# A nanobody against the helical face of a PH domain-containing protein

The nanobody covers a mostly helical surface of its target, a PH domain-containing protein, of which the sequence below may be a single domain. This surface has a hydrophobic patch bordered by lysines and acidic side chains. All structures and outcomes here are computed, and none has been tested by experiment.

Target sequence: MSLDVYIKSKKKEEDREWVANITHNMNKMAQRIFVSENKETLYDYVWRPEELGREIDTDEMKNVLTKGICIMISKRKSLLKYEPENGWGSYDSFLKFLIKYKEACEDHPGYIIEASR

Starting nanobody: EVQLVESGGGVVQPGRSLRLSCAASGFTISDNSMHWVRQAPGKGLEWIGNINSRGNTSYNPSLKSLVTISRDDSTNTLYLQMNSLRAEDTAIYYCARLFDGPDGGAYWGKGTLVTVSS

Computed backbone of the complex, before any changes:
């Protein structure tokens, strides 16, 4: 029903930190946000980082989330069309999630990303 | 009661620098992530960057070398330093607290107009 995102230190492998939660109802909005030259989307990085063929650290994710936030803000009108009709999730809640996640990455450089669906 | 008031806008020549201010009331800016966003005439919003509660900044990659965000905690004031201004930097500049408070709301200032013109 929702995604939990964690970061963990390479030095303390058992010690992961919960960062935030977001409904899967935001998948369609996230899939509209292209964050790489390879046409990878914010959905690919946030929901499916393990499927990208490399380990994603907080330094890379910070840059991805920064670009995602830029697009969220610049394309707000067009992205509102992808708000869930049932009210579980919104443009605002997704932008809040992205900002919170980016700030966690900024504060913990060199950590490893873990997504739990 | 949350209020954000931008100032320091005006007409400036290309190549010059300008510092914008954002006076905050109703909350403490150092406890929050504070953002700058701009809107050029006839264009959509463009995120400039933020400073988080720990003092870490991040910037829109297209603007990174041209802008610096800082704050003065003793005056509860957020700043945007802009250098080497170009005509394309003409915009209304807004400061914002985005979803960081206990109510989870977004709060925007009224904006200050910067016009870069010879």
């Amino acid at each position: 029903m929702s995604l939990d995102v964690y970061i963990k230190s390479k030095k303390k492998e058992e010690d992961r930190e919960w960062v935030a939660n977001i409904t899967h109802n935001m998948n369609k909005m996230a899939q509209r946000i292209f964050v790489s030259e390879n046409k990878e989307t914010l959905y690919d990085y946030v929901w499916r980082p393990e499927e990208l063929g490399r380990e994603i650290d907080t330094d890379e994710m910070k840059n991805v989330l920064t670009k995602g936030i830029c697009i969220m803000i610049s394309k707000r009108k067009s992205l509102l069309k992808y708000e869930p009709e049932n009210g579980w999730g919104s443009y605002d809640s997704f932008l809040k999630f992205l900002i919170k996640y980016k700030e966690a990455c900024e504060d913990h450089p060199g950590y490893i990303i873990e997504a739990s669906r | 009661e949350v209020q954000l008031v931008e100032s320091g806008g005006g007409v400036v020549q290309p190549g010059r620098s300008l510092r914008l201010s954002c006076a905050a009331s109703g909350f403490t800016i150092s406890d929050n992530s504070m953002h700058w966003v701009r809107q050029a005439p006839g264009k959509g919003l463009e995120w400039i960057g933020n400073i988080n509660s720990r003092g870490n900044t991040s910037y829109n990659p297209s603007l990174k070398s041209l802008v610096t965000i800082s704050r003065d905690d003793s005056t509860n004031t957020l700043y945007l330093q802009m250098n080497s201004l170009r005509a394309e930097d003409t915009a209304i500049y807004y400061c914002a607290r985005l979803f960081d408070g206990p109510d989870g709301g977004a709060y925007w200032g009224k904006g200050t107009l910067v016009t870069v013109s010879s």

Numbering is sequential along each chain, with no antibody scheme. At the start, the binder's framework meets target Thr66, Ile69, Cys70 and Ile73. CDR3 lies over target Asp92, Leu95, Lys96 and Ile99, while CDR1 and CDR2 continue along that helix from Ile99 to Lys102, Glu103, Glu106 and Asp107. Each variant is made from, and compared with, the incumbent, meaning the best design so far. Substitutions are always in the binder.

## 1. Ser33Arg + Asn52Lys

Ser33 in CDR1 hydrogen-bonds to target Glu103, and Asn52 in CDR2 rests against that glutamate while hydrogen-bonding to target Glu106 and Asp107. The variant is far less likely to bind, by the model, and has no reliable placement. Positive charges might seem suited to this acidic patch, but there may be no room for such long side chains.

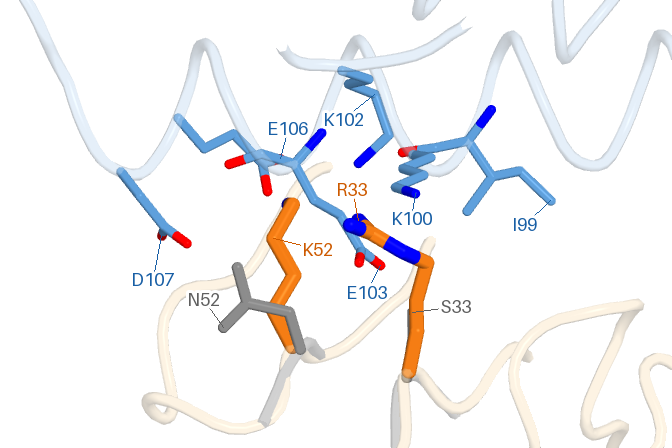
Ser33Arg + Asn52Lys laid onto the incumbent's pose, with old side chains in gray, new ones in orange and target residues, including Glu103, Glu106 and Asp107, in blue. Only one of the repeated predictions is pictured each time, with dashes for its possible hydrogen bonds; the text follows the consensus of the predictions, so the two can differ.

## 2. Phe99Leu

Phe99 in CDR3 lies against target Asp92, Leu95 and Lys96. The substitution is predicted to be helpful, and this variant becomes the incumbent. Leucine touches target Lys96, Ile99 and Lys100, while binder Asp100 gains a salt bridge to Lys96 and is no longer close to the like charge of target Glu103. The smaller side chain probably lets the loop settle where its charges are better matched.

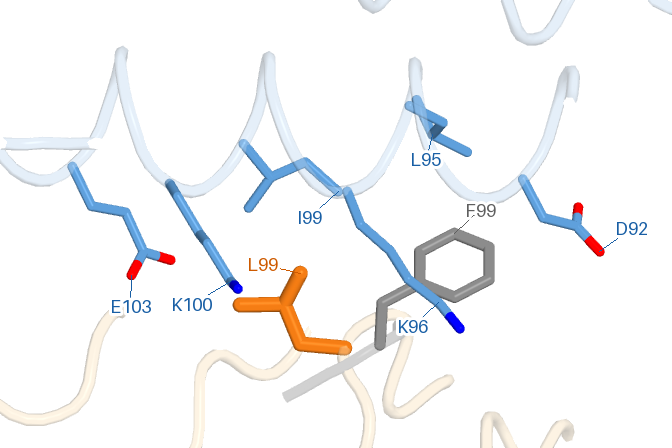
Phe99Leu with target Asp92, Leu95, Lys96, Ile99, Lys100 and Glu103.

## 3. Ser33Arg

Binder Ser33, the hydrogen-bond partner of target Glu103, now changes alone. The variant scores far below the incumbent, and the model cannot dock it with confidence. Arginine is thus enough to disrupt the predicted complex, probably by crowding a spot where serine fits closely.

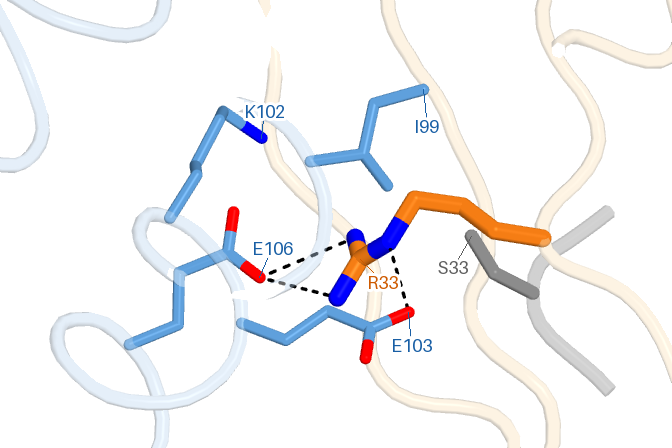
Ser33Arg beside target Ile99, Lys102, Glu103 and Glu106.

## 4. Asn52Ser + Leu99Met

Binder Asn52 contacts target Glu103, Glu106 and Asp107, and binder Leu99 touches target Lys96, Ile99 and Lys100. This variant is predicted to bind more tightly, and both substitutions are carried forward. Serine keeps only the Glu103 contact, and methionine keeps Lys96 and Ile99. Framework Leu45 also meets target Ile73, as it does in the starting design. With hydrogen bonds lost, the contacts do not readily explain the gain, and neither substitution can be credited alone.

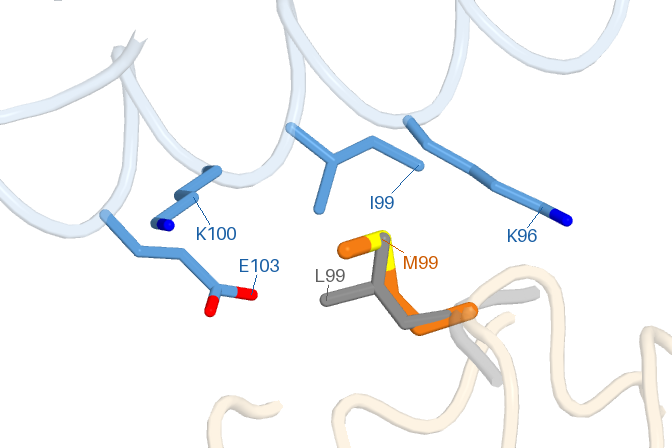
Leu99Met with target Lys96, Ile99, Lys100 and Glu103.

## 5. Ser52Ile

Ser52 in CDR2 sits against target Glu103. With isoleucine, binding is much less likely, by the model. No dependable arrangement emerges, which suggests that a bulky, branched hydrocarbon fits poorly against the target's carboxylates.

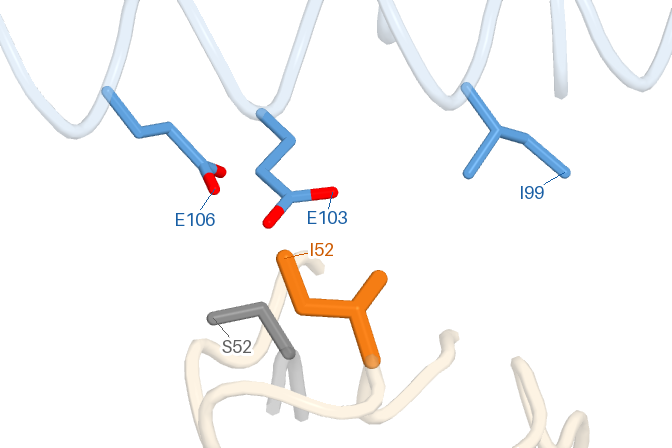
Ser52Ile near target Ile99, Glu103 and Glu106.

## 6. Asn50Glu

In the incumbent, Asn50 of CDR2 hydrogen-bonds to target Lys102 and Glu103. Glutamate is predicted to be very harmful and leaves the binder's position uncertain. An amide can accept a hydrogen bond from the lysine and donate one to the glutamate. A carboxylate only accepts, and is probably repelled by Glu103.

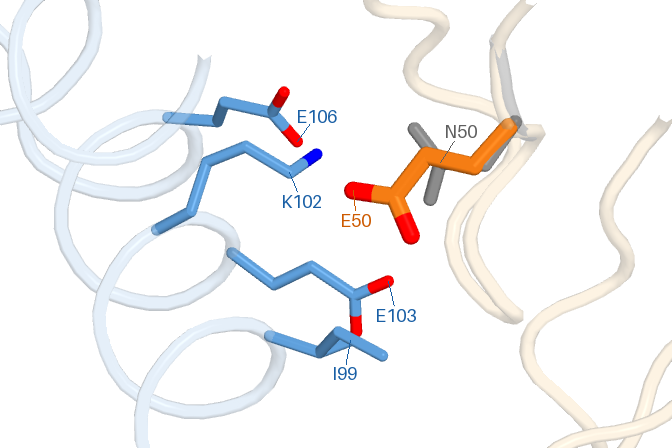
Asn50Glu laid onto the incumbent's pose, with target Ile99, Lys102, Glu103 and Glu106.

## 7. Leu98Phe + Met99Phe

In CDR3, Leu98 touches target Ile99, and Met99 touches target Lys96 and Ile99. The variant is predicted to bind more weakly and is set aside. Binder Phe98 reaches target Ile73 as well as Ile99, and binder Phe99 lies against target Leu95 and Lys96. Two adjacent rings may seat the loop less well. That would agree with variant 2, although the two effects are not separated here.

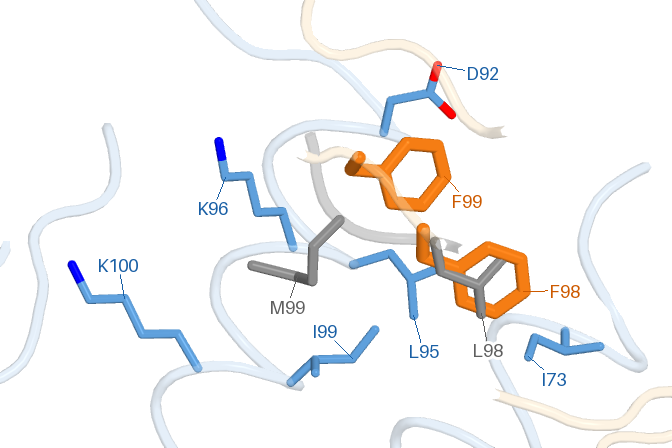
Leu98Phe + Met99Phe among target residues including Ile73, Leu95, Lys96 and Ile99.

## 8. Arg54Glu

Arg54 in CDR2 lies against target Asp107 and forms a salt bridge with it. Reversing the charge puts the variant far below the incumbent. The glutamate only grazes Asp107, and the likely cause of the drop is that attraction has become repulsion.

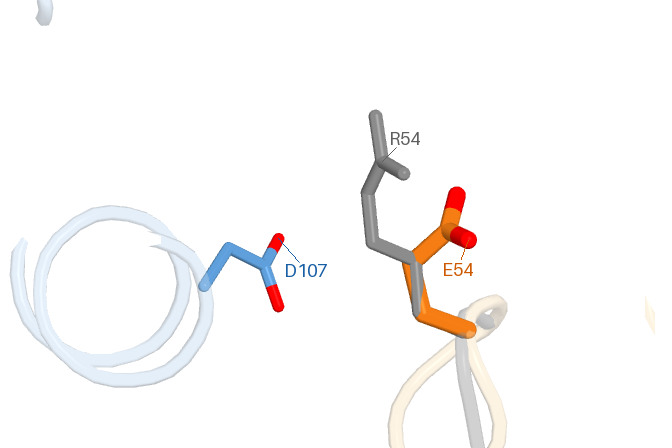
Arg54Glu opposite target Asp107.

## 9. Ser52Thr + Asp100Tyr

Binder Ser52 touches target Glu103, and Asp100 in CDR3 forms a salt bridge with target Lys96. Together the substitutions are predicted to be very harmful. Both new residues still touch those partners, but the salt bridge is gone, as is the contact of binder Leu45 with target Ile73. The lost charge pair is a plausible cause, though threonine's extra methyl group may contribute.

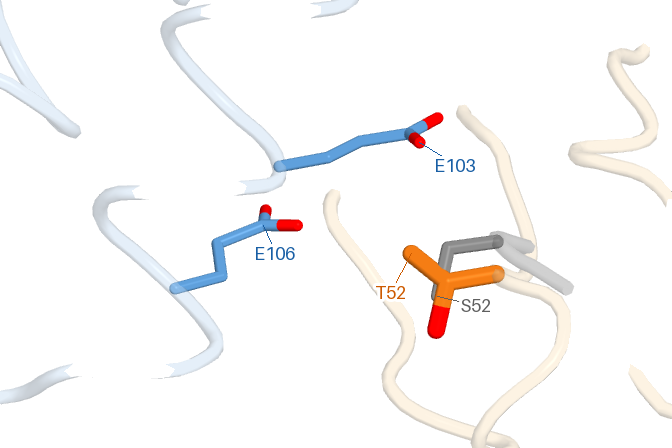
Ser52Thr beside target Glu103 and Glu106.

## 10. Asp100Glu

This substitution keeps the charge of binder Asp100, which pairs with target Lys96, and lengthens the side chain by one carbon. Predicted binding is much weaker. Glutamate hardly meets Lys96, binder Met99 loses target Lys96 and Ile99, and binder Leu45 loses target Ile73. Charge alone appears insufficient, and the seating of this loop may depend on aspartate's shorter reach.

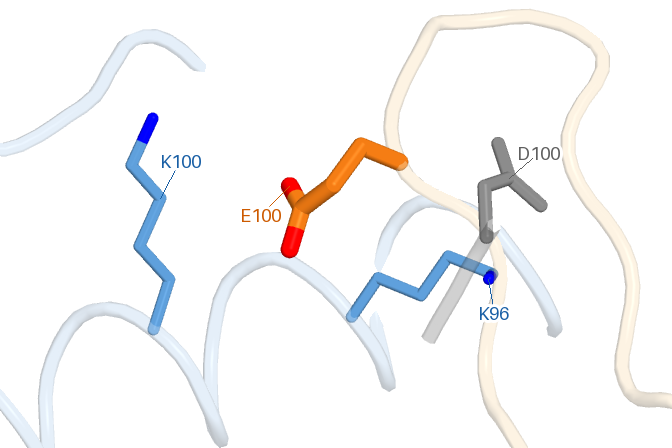
Asp100Glu with target Lys96 and Lys100.

## 11. Ser58Asn

Ser58 in CDR2 hydrogen-bonds to target Lys102 and Glu106. The asparagine variant scores far below the incumbent. It keeps the bond to Glu106 but touches Lys102 without bonding to it. A small hydroxyl seems to bridge these opposite charges in a way that the larger amide cannot.

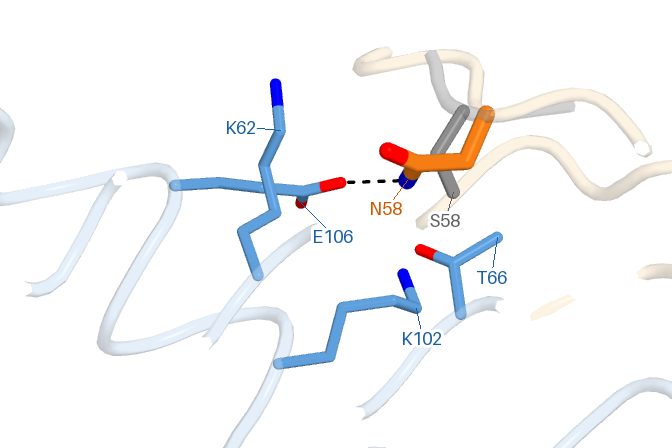
Ser58Asn with target Lys62, Thr66, Lys102 and Glu106.

## 12. Ser52Asp

Binder Ser52, in contact with target Glu103, takes on a negative charge. By the model, this variant is far less likely to bind, and no convincing complex forms. Since the similarly sized asparagine is accommodated in earlier designs, repulsion from the acidic patch is a better explanation than bulk.

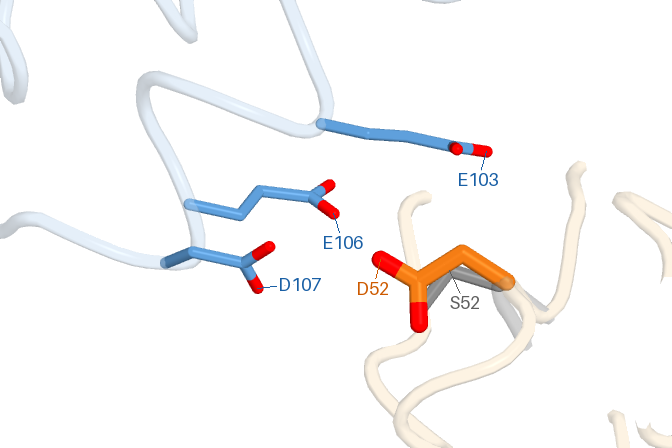
Ser52Asp laid onto the incumbent's pose, near target Glu103, Glu106 and Asp107.

## 13. Ser58Lys

Lysine replaces the binder serine that links target Lys102 and Glu106. The change is predicted to be very harmful, with no trustworthy placement on the target. Lysine could in principle pair with Glu106, but it is probably too long for the site and brings a like charge toward Lys102.

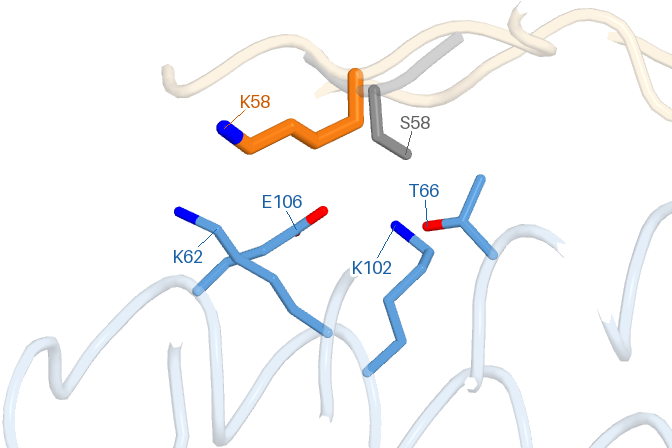
Ser58Lys with target Lys62, Thr66, Lys102 and Glu106.

## 14. Ala106Phe

Ala106 in CDR3 has no consistent contact with the target. The variant scores above the incumbent and replaces it. The new ring lies against target Leu95 and Ile99, and likely helps by covering hydrophobic surface beyond alanine's reach.

Other contacts shift too. Binder Asn56, Ser58 and Leu98 now rest against target Glu106, Lys102 and Lys96, respectively, while binder Leu45 leaves target Ile73 and binder Met99 leaves target Lys96 and Ile99.

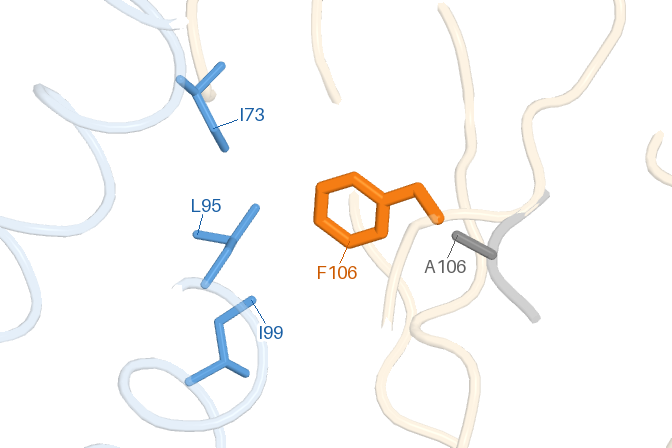
Ala106Phe with target Ile73, Leu95 and Ile99.

## 15. Gly105Leu + Phe106Leu

In CDR3, Gly105 only brushes target Asp92, and Phe106 covers target Leu95 and Ile99. The double substitution is predicted to weaken binding and is not kept. Binder Leu105 meets Asp92, but Leu106 finds no lasting partner. A backbone hydrogen bond to target Lys96 passes from binder Asp100 to Met99, and the one between binder Asp103 and target Ser93 disappears. Losing the ring, losing glycine's flexibility, or both could be responsible.

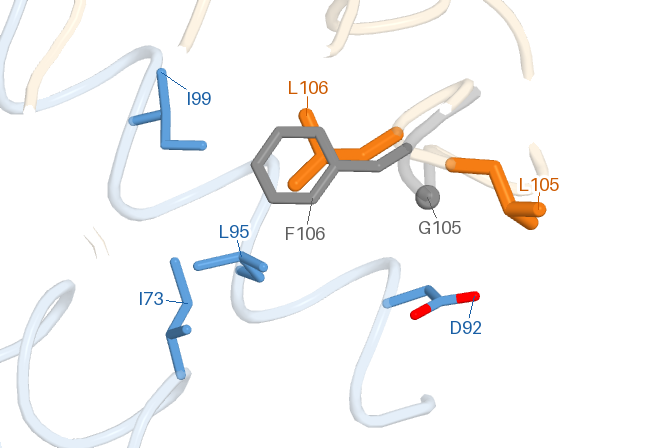
Gly105Leu + Phe106Leu with target Ile73, Asp92, Leu95 and Ile99.

## 16. Asp103Ser

The backbone of Asp103 in CDR3 hydrogen-bonds to the backbone of target Ser93. Serine is predicted to be harmless but brings no clear gain, so the incumbent stays. The bond persists, presumably because it does not involve the side chain.

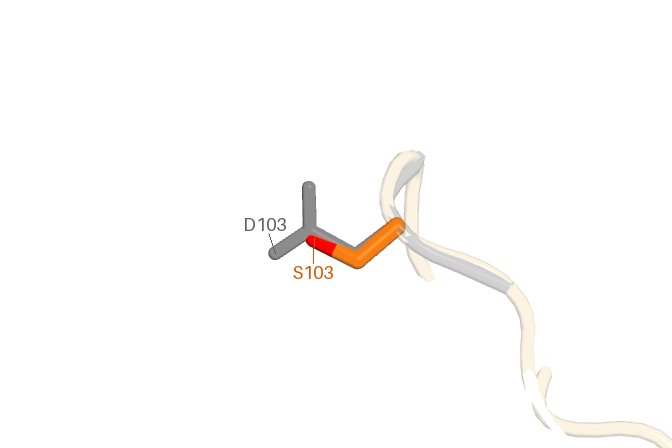
Asp103Ser, with no target residue near enough to be drawn.

## The best design and what the target wants

The best design is variant 14, which differs from the start by Asn52Ser + Phe99Met + Ala106Phe. It scores far above the starting design, and its interface is predicted with confidence.

Final nanobody: EVQLVESGGGVVQPGRSLRLSCAASGFTISDNSMHWVRQAPGKGLEWIGNISSRGNTSYNPSLKSLVTISRDDSTNTLYLQMNSLRAEDTAIYYCARLMDGPDGGFYWGKGTLVTVSS

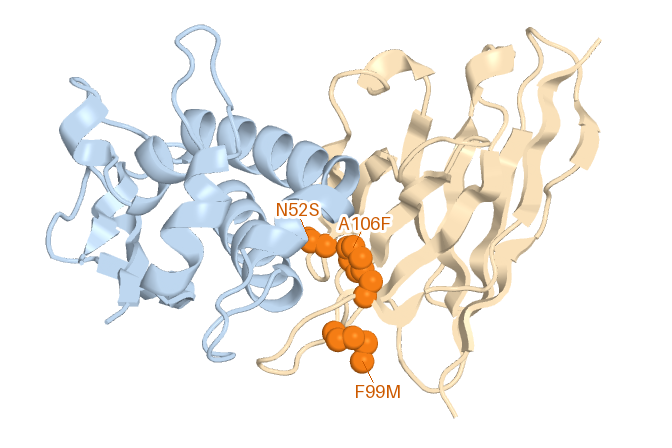
The whole final complex, with the target in pale blue, the binder in pale orange and the side chains that differ from the start as orange spheres.

Against the charged stretch from target Lys102 to Asp107, the predictions favor compact, neutral, polar side chains on the binder: serine at 33, 52 and 58, and asparagine at 50. They also favor arginine at 54, paired with target Asp107. Binder Asn56 hydrogen-bonds to the same aspartate but is never varied.

Over target Leu95 and Ile99, the predictions favor hydrophobic cover, supplied by binder Leu98 and Phe106. Binder His35 also touches Ile99, and framework Trp47 and Asn60 meet the helix around target Cys70, though these three are untested. At binder position 99, leucine is preferred to phenylalanine, and the best design carries a methionine that makes no steady contact.

Near target Lys96, aspartate is favored at binder position 100. It forms a salt bridge in earlier incumbents, whereas in the best design it and Gly101 hold the lysine through their backbones. Binder position 103 also works through its backbone and tolerates serine.

The predictions argue against arginine at binder position 33, isoleucine at 52, larger side chains at 58 or 100, and acids at 50, 52 or 54. Even a charge that complements the target seems useful only where the side chain carrying it fits.